Scientist: The target is a transposase IS4-like domain-containing protein from Bacilli: MNKHTTLPNLMQKIVSDEDIQTITEAVGYHDSSRKFTVRTLIDFFLLAAVHEWKSFRHGADVAPTSQLPRFHYSTVANKAKEIPYEIMKRLFALIVSKCNRQTRRSLRFPKPLRIVDSTTVTVGKNRLSWAPDHGERSGMKRHVAYSPEYQSPMDAIETTGLRHDGPVGEALTHPKQILVEDRAYFKIERIDQFAENGQLFVIRMKENVEIHRRHRLQRLVSSDSNVIADFTCQLGTKQCRSKKRHRVVIFRDAHRKEIRVVTNVFDVSAEKMADMYQERWAVEVFFRWIKQYLNVPTLFGTTKNAVYNQLFAAFIAYVLLRWLYDRTEKRTQTTLTFISFVRRVLFGQLPLDWKSEMVAVLFEHAHFYGRSIHNFG

The starting minibinder is: DFSEEELAVLKKIKKRFRKLVKEFGKNNPFTRWLFRFVLDLFFGDAVSDDDEDSLFADFVFSDDDD

Computed backbone of the complex, before any changes:
């Protein structure tokens, strides 16, 4: 038995039809359809993600059981091509803003962390001709700014699989947050530029980067510390040397692998610096999760617009489910993992305490939005 | 049939709906959406539009009204 209501209905009440209309107008799209609107496409792709639908035809065949109107599959396929994906992208940004505004966060570090990384979705060569990737394949990259404090993506840029990570990563920075990046983003010139512009960062160094004019920073020795070294230096060879001095921390991860990070954050211990870099793992968990549970590898359409509409809807589904889970979990006496929660809410198998507390979360949200929209009736 | 625990939870939810109805009216779109959400969550099946009005009135106003 299909429970047809939870996620699209939640989205309808977090984001009003007026919000969608405002975004649609700002993008310049005129929605003339009465039966299959922008809202209908949004709901279709949210359901497609959480129920793991296989195609436009699959979704059209089951749509009436999910409170979607009856439509031919070619209608949704054409609308996915027609409706600009920028609407879905702006909707994603709006939902992130609304969900985070209601979250009280505790900072463990001097500033919030902003993890920038990418993941690739690859397909057969002729499937996505507009998105070349290496070799005989088509593909695209999803570049994400991720917040471990909110356990949520904050921003995203989609590119072809051929686009270099570094330059796109610069577009995903935030001046009031600490940038955390893997070694694929390491470039001495960029690190100098970040320091000159006042951007705080923690970036893993590439192998074999030379250390010049090393000065050890004074530190207290702890018997349980994983830190090997903490010093300042210039980076690189004579021919390609950093213009600024930077802090370098060397530590061992849980697998005894030596990790070297470069940073301009000086007001934390080397151990806390290692902790900041270790938070980067959260984005890898996020990428793995959405690929496994939100149908991301199963692309319905072949145009850029249709593909990006689907992929941003998967991010929206994640943010909404994460928001609901995190607020409910704080209230319950029993424990569910996030994936157990998602599965149980979809199939009506939530434990009673989770049902009760999830409803309580929604009642609190209703009082907040009821004051804002009470003039409807 | 619901257990004693389920009935206690539904009683709390009924009180919360009464507060929403007092503040925003029985026909407020968000209040009605939330009722459908509760129906789906606890009963598992959608109900017709005809049944929803009667179920909403029965759930919110019966038994706890004098």
């Amino acid at each position: 038995m299909n429970k047809h209501t939870t996620l699209p209905n939640l989205m309808q009440k977090i984001v009003s039809d007026e919000d969608i209309q405002t975004i649609t107008e700002a993008v310049g799209y005129h929605d003339s359809s009465r039966k299959f609107t922008v809202r209908t496409l949004i709901d279709f792709f949210l359901l497609a993600a959480v129920h793991e639908w296989k195609s436009f035809r699959h979704g059209a065949d089951v749509a009436p059981t999910s409170q979607l109107p009856r439509f031919h599959y070619s209608t949704v396929a054409n609308k996915a091509k027609e409706i600009p994906y920028e609407i879905m992208k702006r909707l994603f940004a709006l939902i992130v803003s609304k969900c985070n505004r209601q979250t009280r966060r505790s900072l463990r570090f001097p500033k919030p962390l902003r993890i920038v990384d990418s993941t690739t979705v690859t397909v057969g060569k002729n499937r996505l001709s507009w998105a070349p990737d290496h070799g005989e394949r088509s593909g695209m990259k999803r570049h994400v700014a991720y917040s471990p404090e909110y356990q949520s993506p904050m921003d995203a840029i989609e590119t072809t699989g051929l686009r270099h990570d570094g330059p796109v990563g610069e577009a995903l920075t935030h001046p009031k947050q600490i940038l955390v990046e893997d070694r694929a983003y390491f470039k001495i010139e960029r690190i100098d530029q970040f320091a000159e512009n006042g951007q705080l960062f923690v970036i893993r160094m590439k192998e074999n980067v030379e250390i010049h004019r090393r000065h050890r920073l004074q530190r207290l020795v702890s018997s349980d510390s994983n830190v090997i070294a903490d010093f300042t230096c210039q980076l690189g060879t004579k021919q390609c040397r950093s213009k600024k001095r930077h802090r370098v921390v060397i530590f061992r991860d849980a697998h005894r692998k030596e990790i070297r990070v470069v940073t301009n954050v000086f007001d934390v211990s080397a151990e806390k610096m290692a902790d900041m870099y270790q938070e980067r793992w959260a984005v890898e968990v996020f990428f793995r999760w959405i690929k496994q549970y939100l149908n991301v590898p199963t692309l319905f359409g072949t145009t850029k617009n249709a593909v990006y509409n689907q992929l941003f809807a998967a991010f929206i589904a994640y943010v909404l489910l994460r928001w609901l889970y995190d607020r409910t979990e704080k209230r319950t006496q029993t424990t569910l993992t996030f994936i157990s929660f998602v599965r149980r809410v979809l199939f009506g198998q939530l434990p009673l305490d989770w049902k009760s507390e999830m409803v309580a979360v929604l009642f609190e949200h209703a009082h907040f939005y009821g004051r804002s929209i009470h003039n409807f009736g | 049939d619901f257990s004693e625990e389920e009935l206690a939870v539904l009683k709390k939810i009924k009180k919360r709906f009464r507060k929403l109805v007092k503040e925003f009216g029985k026909n407020n779109p968000f209040t009605r959406w939330l009722f459908r959400f509760v129906l789906d969550l606890f009963f598992g099946d959608a109900v017709s539009d005809d049944d929803e009005d009667s179920l909403f009135a029965d759930f919110v106003f019966s038994d706890d009204d004098d």

How does it sit?

Colleague: All structures and outcomes here are computed, not measured. The binder's first helix lays Val9, Ile13, Phe17 and Leu20 along the target helix bearing Leu352, Val359 and Phe363. Its second helix bridges that surface and the target's Thr5, Thr6, Asn9 and Lys13.

Scientist: Each swap goes into the best binder so far, the incumbent. Does glutamate 23 to methionine weaken the interaction?

Colleague: No, the predicted interaction is essentially unaffected. A hydrogen bond to target His367 and a salt bridge to target Arg371 give way to packing against that histidine, suggesting those polar links are dispensable. Glu23 stays.

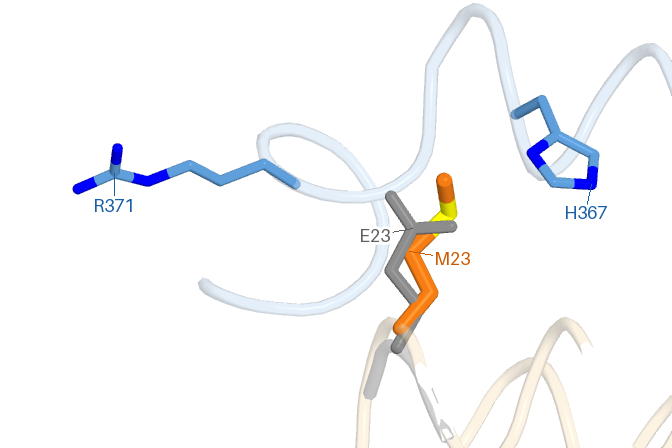
Glutamate 23 to methionine beside target His367 and Arg371, with the old side chain gray, the new orange and target residues blue. Here and below, any dashes link polar atoms that lie close in one sampled model; the text follows the consensus of the predictions, so the two can differ.

Scientist: Do glutamate 6 to tyrosine, valine 9 to histidine and phenylalanine 30 to methionine make it stick better?

Colleague: No, predicted binding worsens, so they are dropped. His9 adds a hydrogen bond to target Ser356, and Met30 reaches target Gly370 and Ile373. However, binder Ile13 loses target Phe363, and binder Arg16 approaches target Arg331. Lost packing and charge repulsion may outweigh the gains.

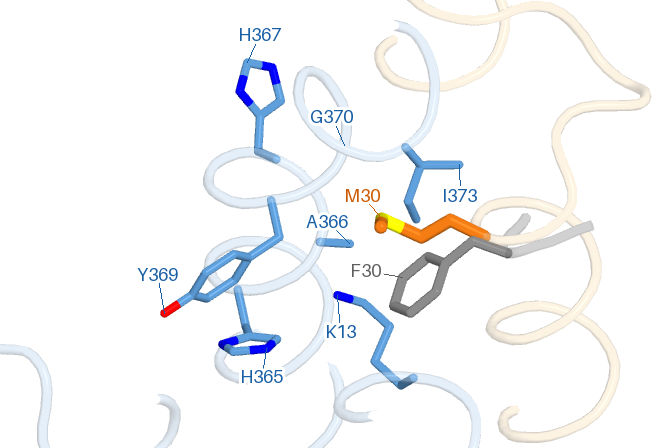
Phenylalanine 30 to methionine near target Lys13, Ala366, Gly370 and Ile373.

Scientist: Is the phenylalanine 30 to glutamine mutant stronger than the incumbent?

Colleague: Yes, it is predicted stronger and takes over. Phe30 lay against target Lys13 and Ala366; Gln30 hydrogen-bonds to that lysine, which plausibly prefers a polar partner. The pose also shifts, with binder Asp40 gaining hydrogen bonds to target Thr6.

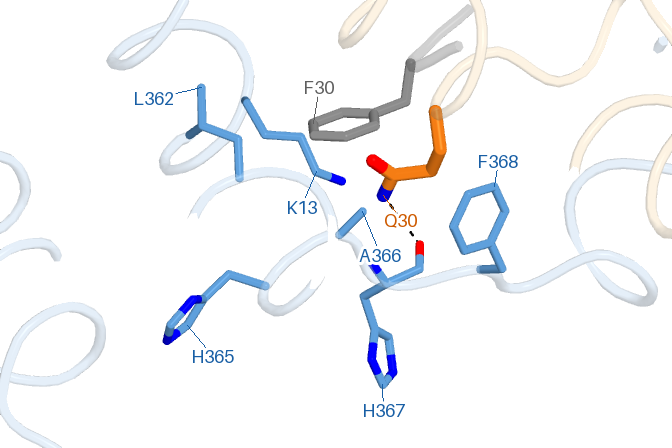
Phenylalanine 30 to glutamine near target Lys13, His367 and Phe368.

Scientist: With phenylalanine 17 to isoleucine, leucine 34 to methionine, phenylalanine 37 to methionine and valine 47 to glutamine, does it hold on differently?

Colleague: Yes, its modelled grip loosens, so the incumbent stands. Position 17 loses target Phe363, and position 37 trades target Thr6 and Met358 for Asn9. Met34 keeps leucine's partners, while position 47 remains unengaged. Thinner hydrophobic packing in a shifted pose may be responsible.

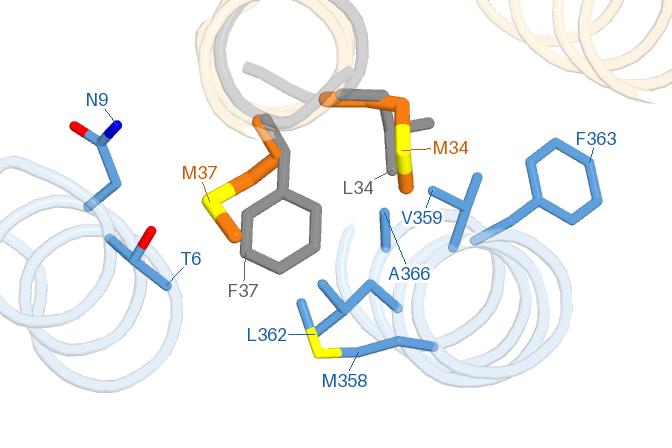
Phenylalanine 37 and leucine 34, each to methionine, near target Met358, Leu362 and Phe363.

Scientist: Do arginine 16 to aspartate, tryptophan 33 to alanine and aspartate 45 to alanine make a gain-of-binding mutant?

Colleague: Yes, it gains predicted binding, and all are kept. Ala33 gives up tryptophan's hydrogen bonds to target Asn9 and contact with target Leu362, but touches target Gln12. Asp16 still meets target Phe363; Ala45 has no steady partner. Less bulk may let the helices resettle: binder Ile13 and Leu20 regain target Phe363 and Ala366, respectively, although binder Gln30 loses its hydrogen bond.

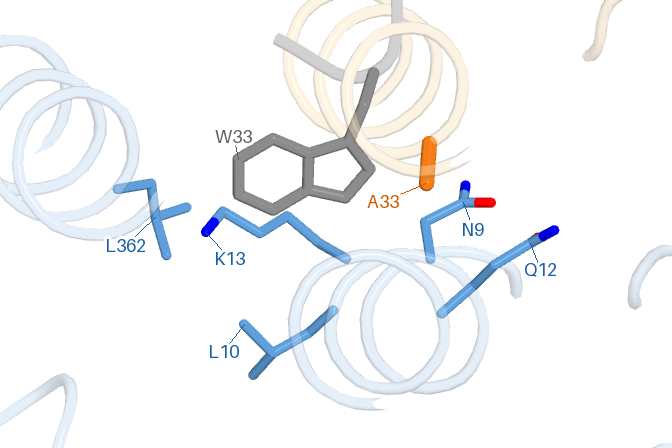
Tryptophan 33 to alanine near target Asn9, Gln12 and Lys13.

Scientist: Up, down or flat: binding after glutamine 30 to glutamate and phenylalanine 37 to isoleucine?

Colleague: Up, by prediction, making this the incumbent. Glu30 turns simple contact with target Lys13 into a salt bridge and hydrogen-bonds to the target backbone at His367 and Phe368. Ile37 retains phenylalanine's partners except target Met358. Charge pairing is a plausible cause, though neither swap is isolated.

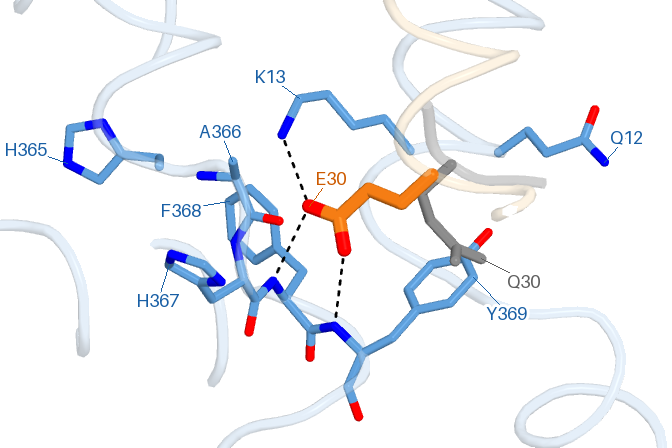
Glutamine 30 to glutamate near target Lys13, His367 and Phe368.

Scientist: Do glutamate 23 to leucine, phenylalanine 24 to glutamine, glutamate 30 to aspartate and leucine 41 to aspartate weaken the interaction?

Colleague: Yes, severely in the prediction, and they are discarded. No reliable pose emerges, so the new contacts are unknown. Positions 23 and 24 bordered target His367, and Leu41 rested on target Lys355 and Met358. Putting charge against that methionine could be costly, as could shortening binder Glu30.

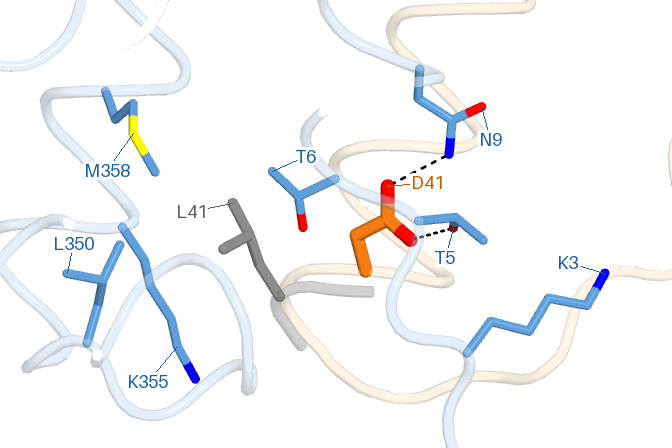
Leucine 41 to aspartate, with target Lys355 and Met358.

Scientist: Do aspartate 40 to isoleucine and serine 48 to glutamate make it stick better?

Colleague: No, computed binding stays roughly level, and neither is kept. Ile40 replaces hydrogen bonds to target Thr5 and Thr6 with packing against target His4 and Thr5, perhaps an even trade. Position 48, previously free, only grazes target Asn2.

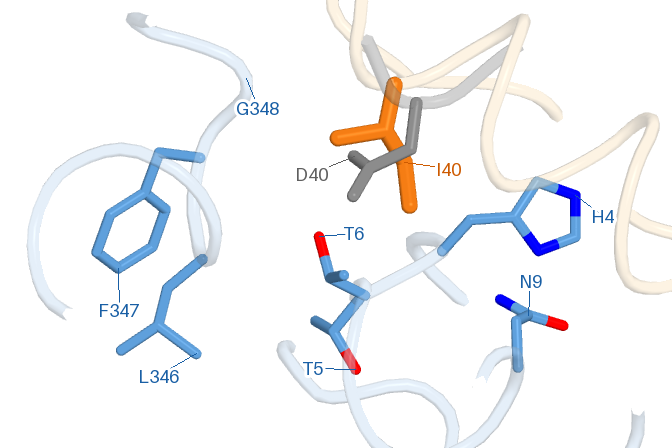
Aspartate 40 to isoleucine near target His4, Thr5 and Thr6.

Scientist: Is the mutant with leucine 20 to serine, leucine 34 to valine and phenylalanine 42 to alanine stronger?

Colleague: No, it is predicted far weaker and is set aside. Ser20 loses target Ala366, and Ala42 loses target Leu352 and Lys355, while Val34 keeps its neighbours. Shrinking these side chains together probably strips away important hydrophobic packing.

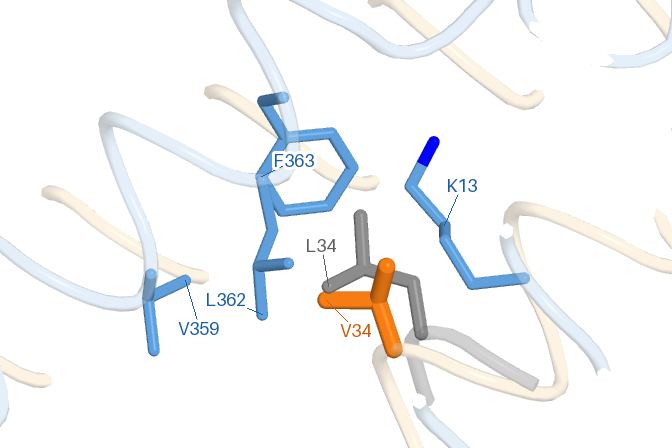
Leucine 34 to valine near target Lys13, Leu362 and Phe363.

Scientist: With aspartate 40 to isoleucine alone, does it hold on differently?

Colleague: Not really; the expected hold is about the same, so Asp40 stays. Packing against target His4 and Thr5 again replaces the hydrogen bonds, suggesting this site accepts either chemistry.

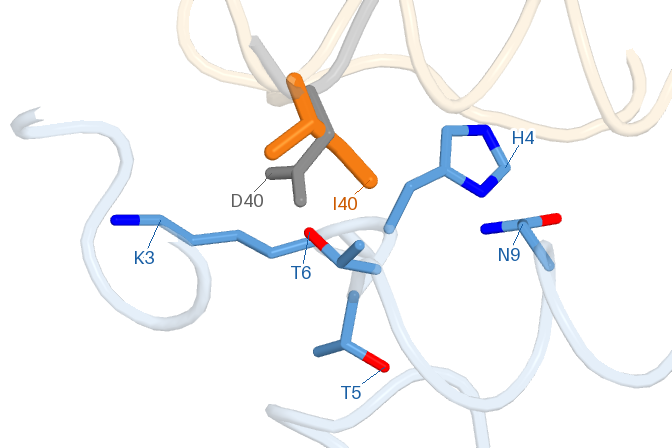
Aspartate 40 to isoleucine near target Lys3, His4, Thr5 and Thr6.

Scientist: Do lysine 19 to glutamate, proline 29 to tyrosine, leucine 34 to isoleucine and aspartate 49 to proline count as a gain?

Colleague: Yes, predicted binding improves, and all carry forward. Position 29 moves from target Tyr369 to Ser16, and Glu19 newly brushes target His367. Ile34 keeps the same partners, and position 49 still has none. Binder Leu20 and Phe24 add packing, but binder Glu30 loses a hydrogen bond. These contacts single out no cause.

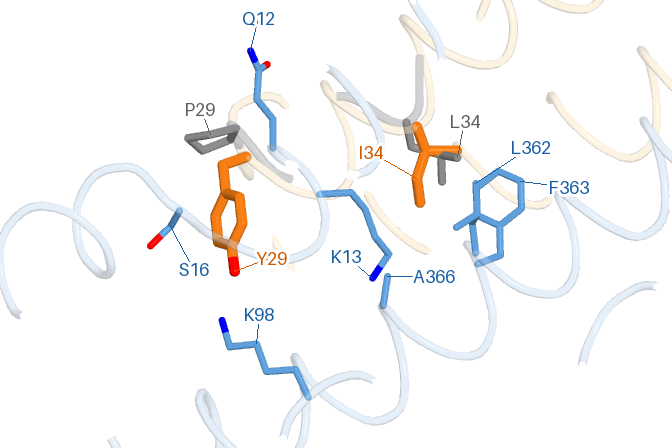
Leucine 34 to isoleucine and proline 29 to tyrosine near target Lys13, Ser16, Leu362 and Phe363.

Scientist: Up, down or flat after arginine 36 to tyrosine and valine 47 to tyrosine?

Colleague: Down, as modelled, so the incumbent remains. Arg36 hydrogen-bonds to target Asn9 and Gln12, whereas Tyr36 merely leans on that asparagine. Tyr47, like the valine, only skims the target, so the lost bonds seem the likelier cause.

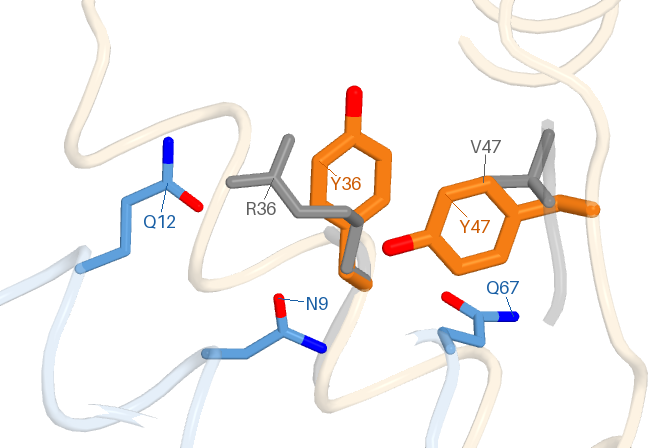
Arginine 36 and valine 47, each to tyrosine, with target Asn9, Gln12 and Gln67.

Scientist: Does leucine 41 to isoleucine weaken the interaction?

Colleague: No, predicted binding is essentially unchanged, and Leu41 stays. Both isomers nestle against target Lys355 and Met358 and make a backbone hydrogen bond with that lysine, so branching appears to matter little.

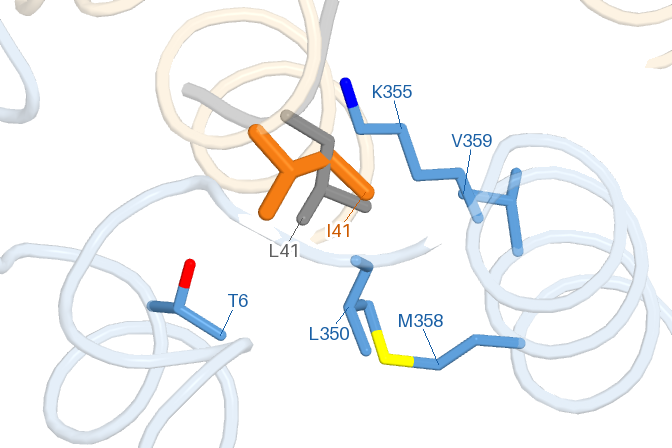
Leucine 41 to isoleucine near target Lys355 and Met358.

Scientist: Which design is best overall?

Colleague: This one, confidently posed and predicted to bind far better than the start: DFSEEELAVLKKIKKDFRELVKEFGKNNYETRAIFRIVLDLFFGAAVSPDDEDSLFADFVFSDDDD

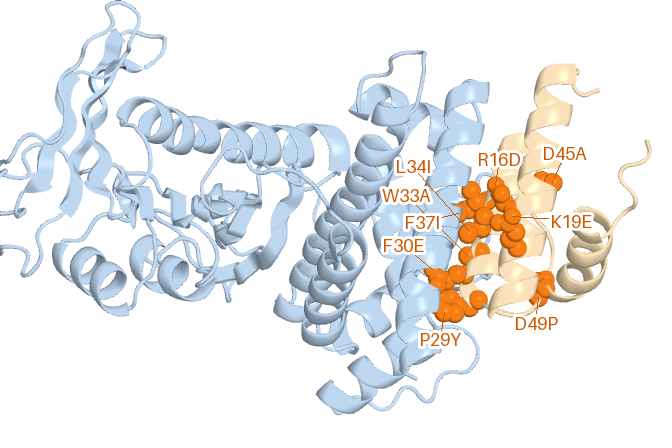
The final complex, with the target pale blue, the binder pale orange and side chains changed from the start as orange spheres.

Scientist: What does this target want from a binder?

Colleague: The predictions favor hydrophobic side chains at binder positions 13, 17, 20, 34, 37, 38, 41 and 42, covering target Leu352, Met358, Val359, Leu362 and Phe363. Alongside, they favor glutamine or glutamate at 30 facing target Lys13, and probably Arg36 for target Asn9 and Gln12. Small Ala33 and aromatic Tyr29 appear in improved designs, though only with other swaps. Binder positions 23 and 40 tolerate either acidic or the tested nonpolar residues. Judging from grouped swaps, avoid shrinking binder positions 17, 20 and 42 or putting charge at 41.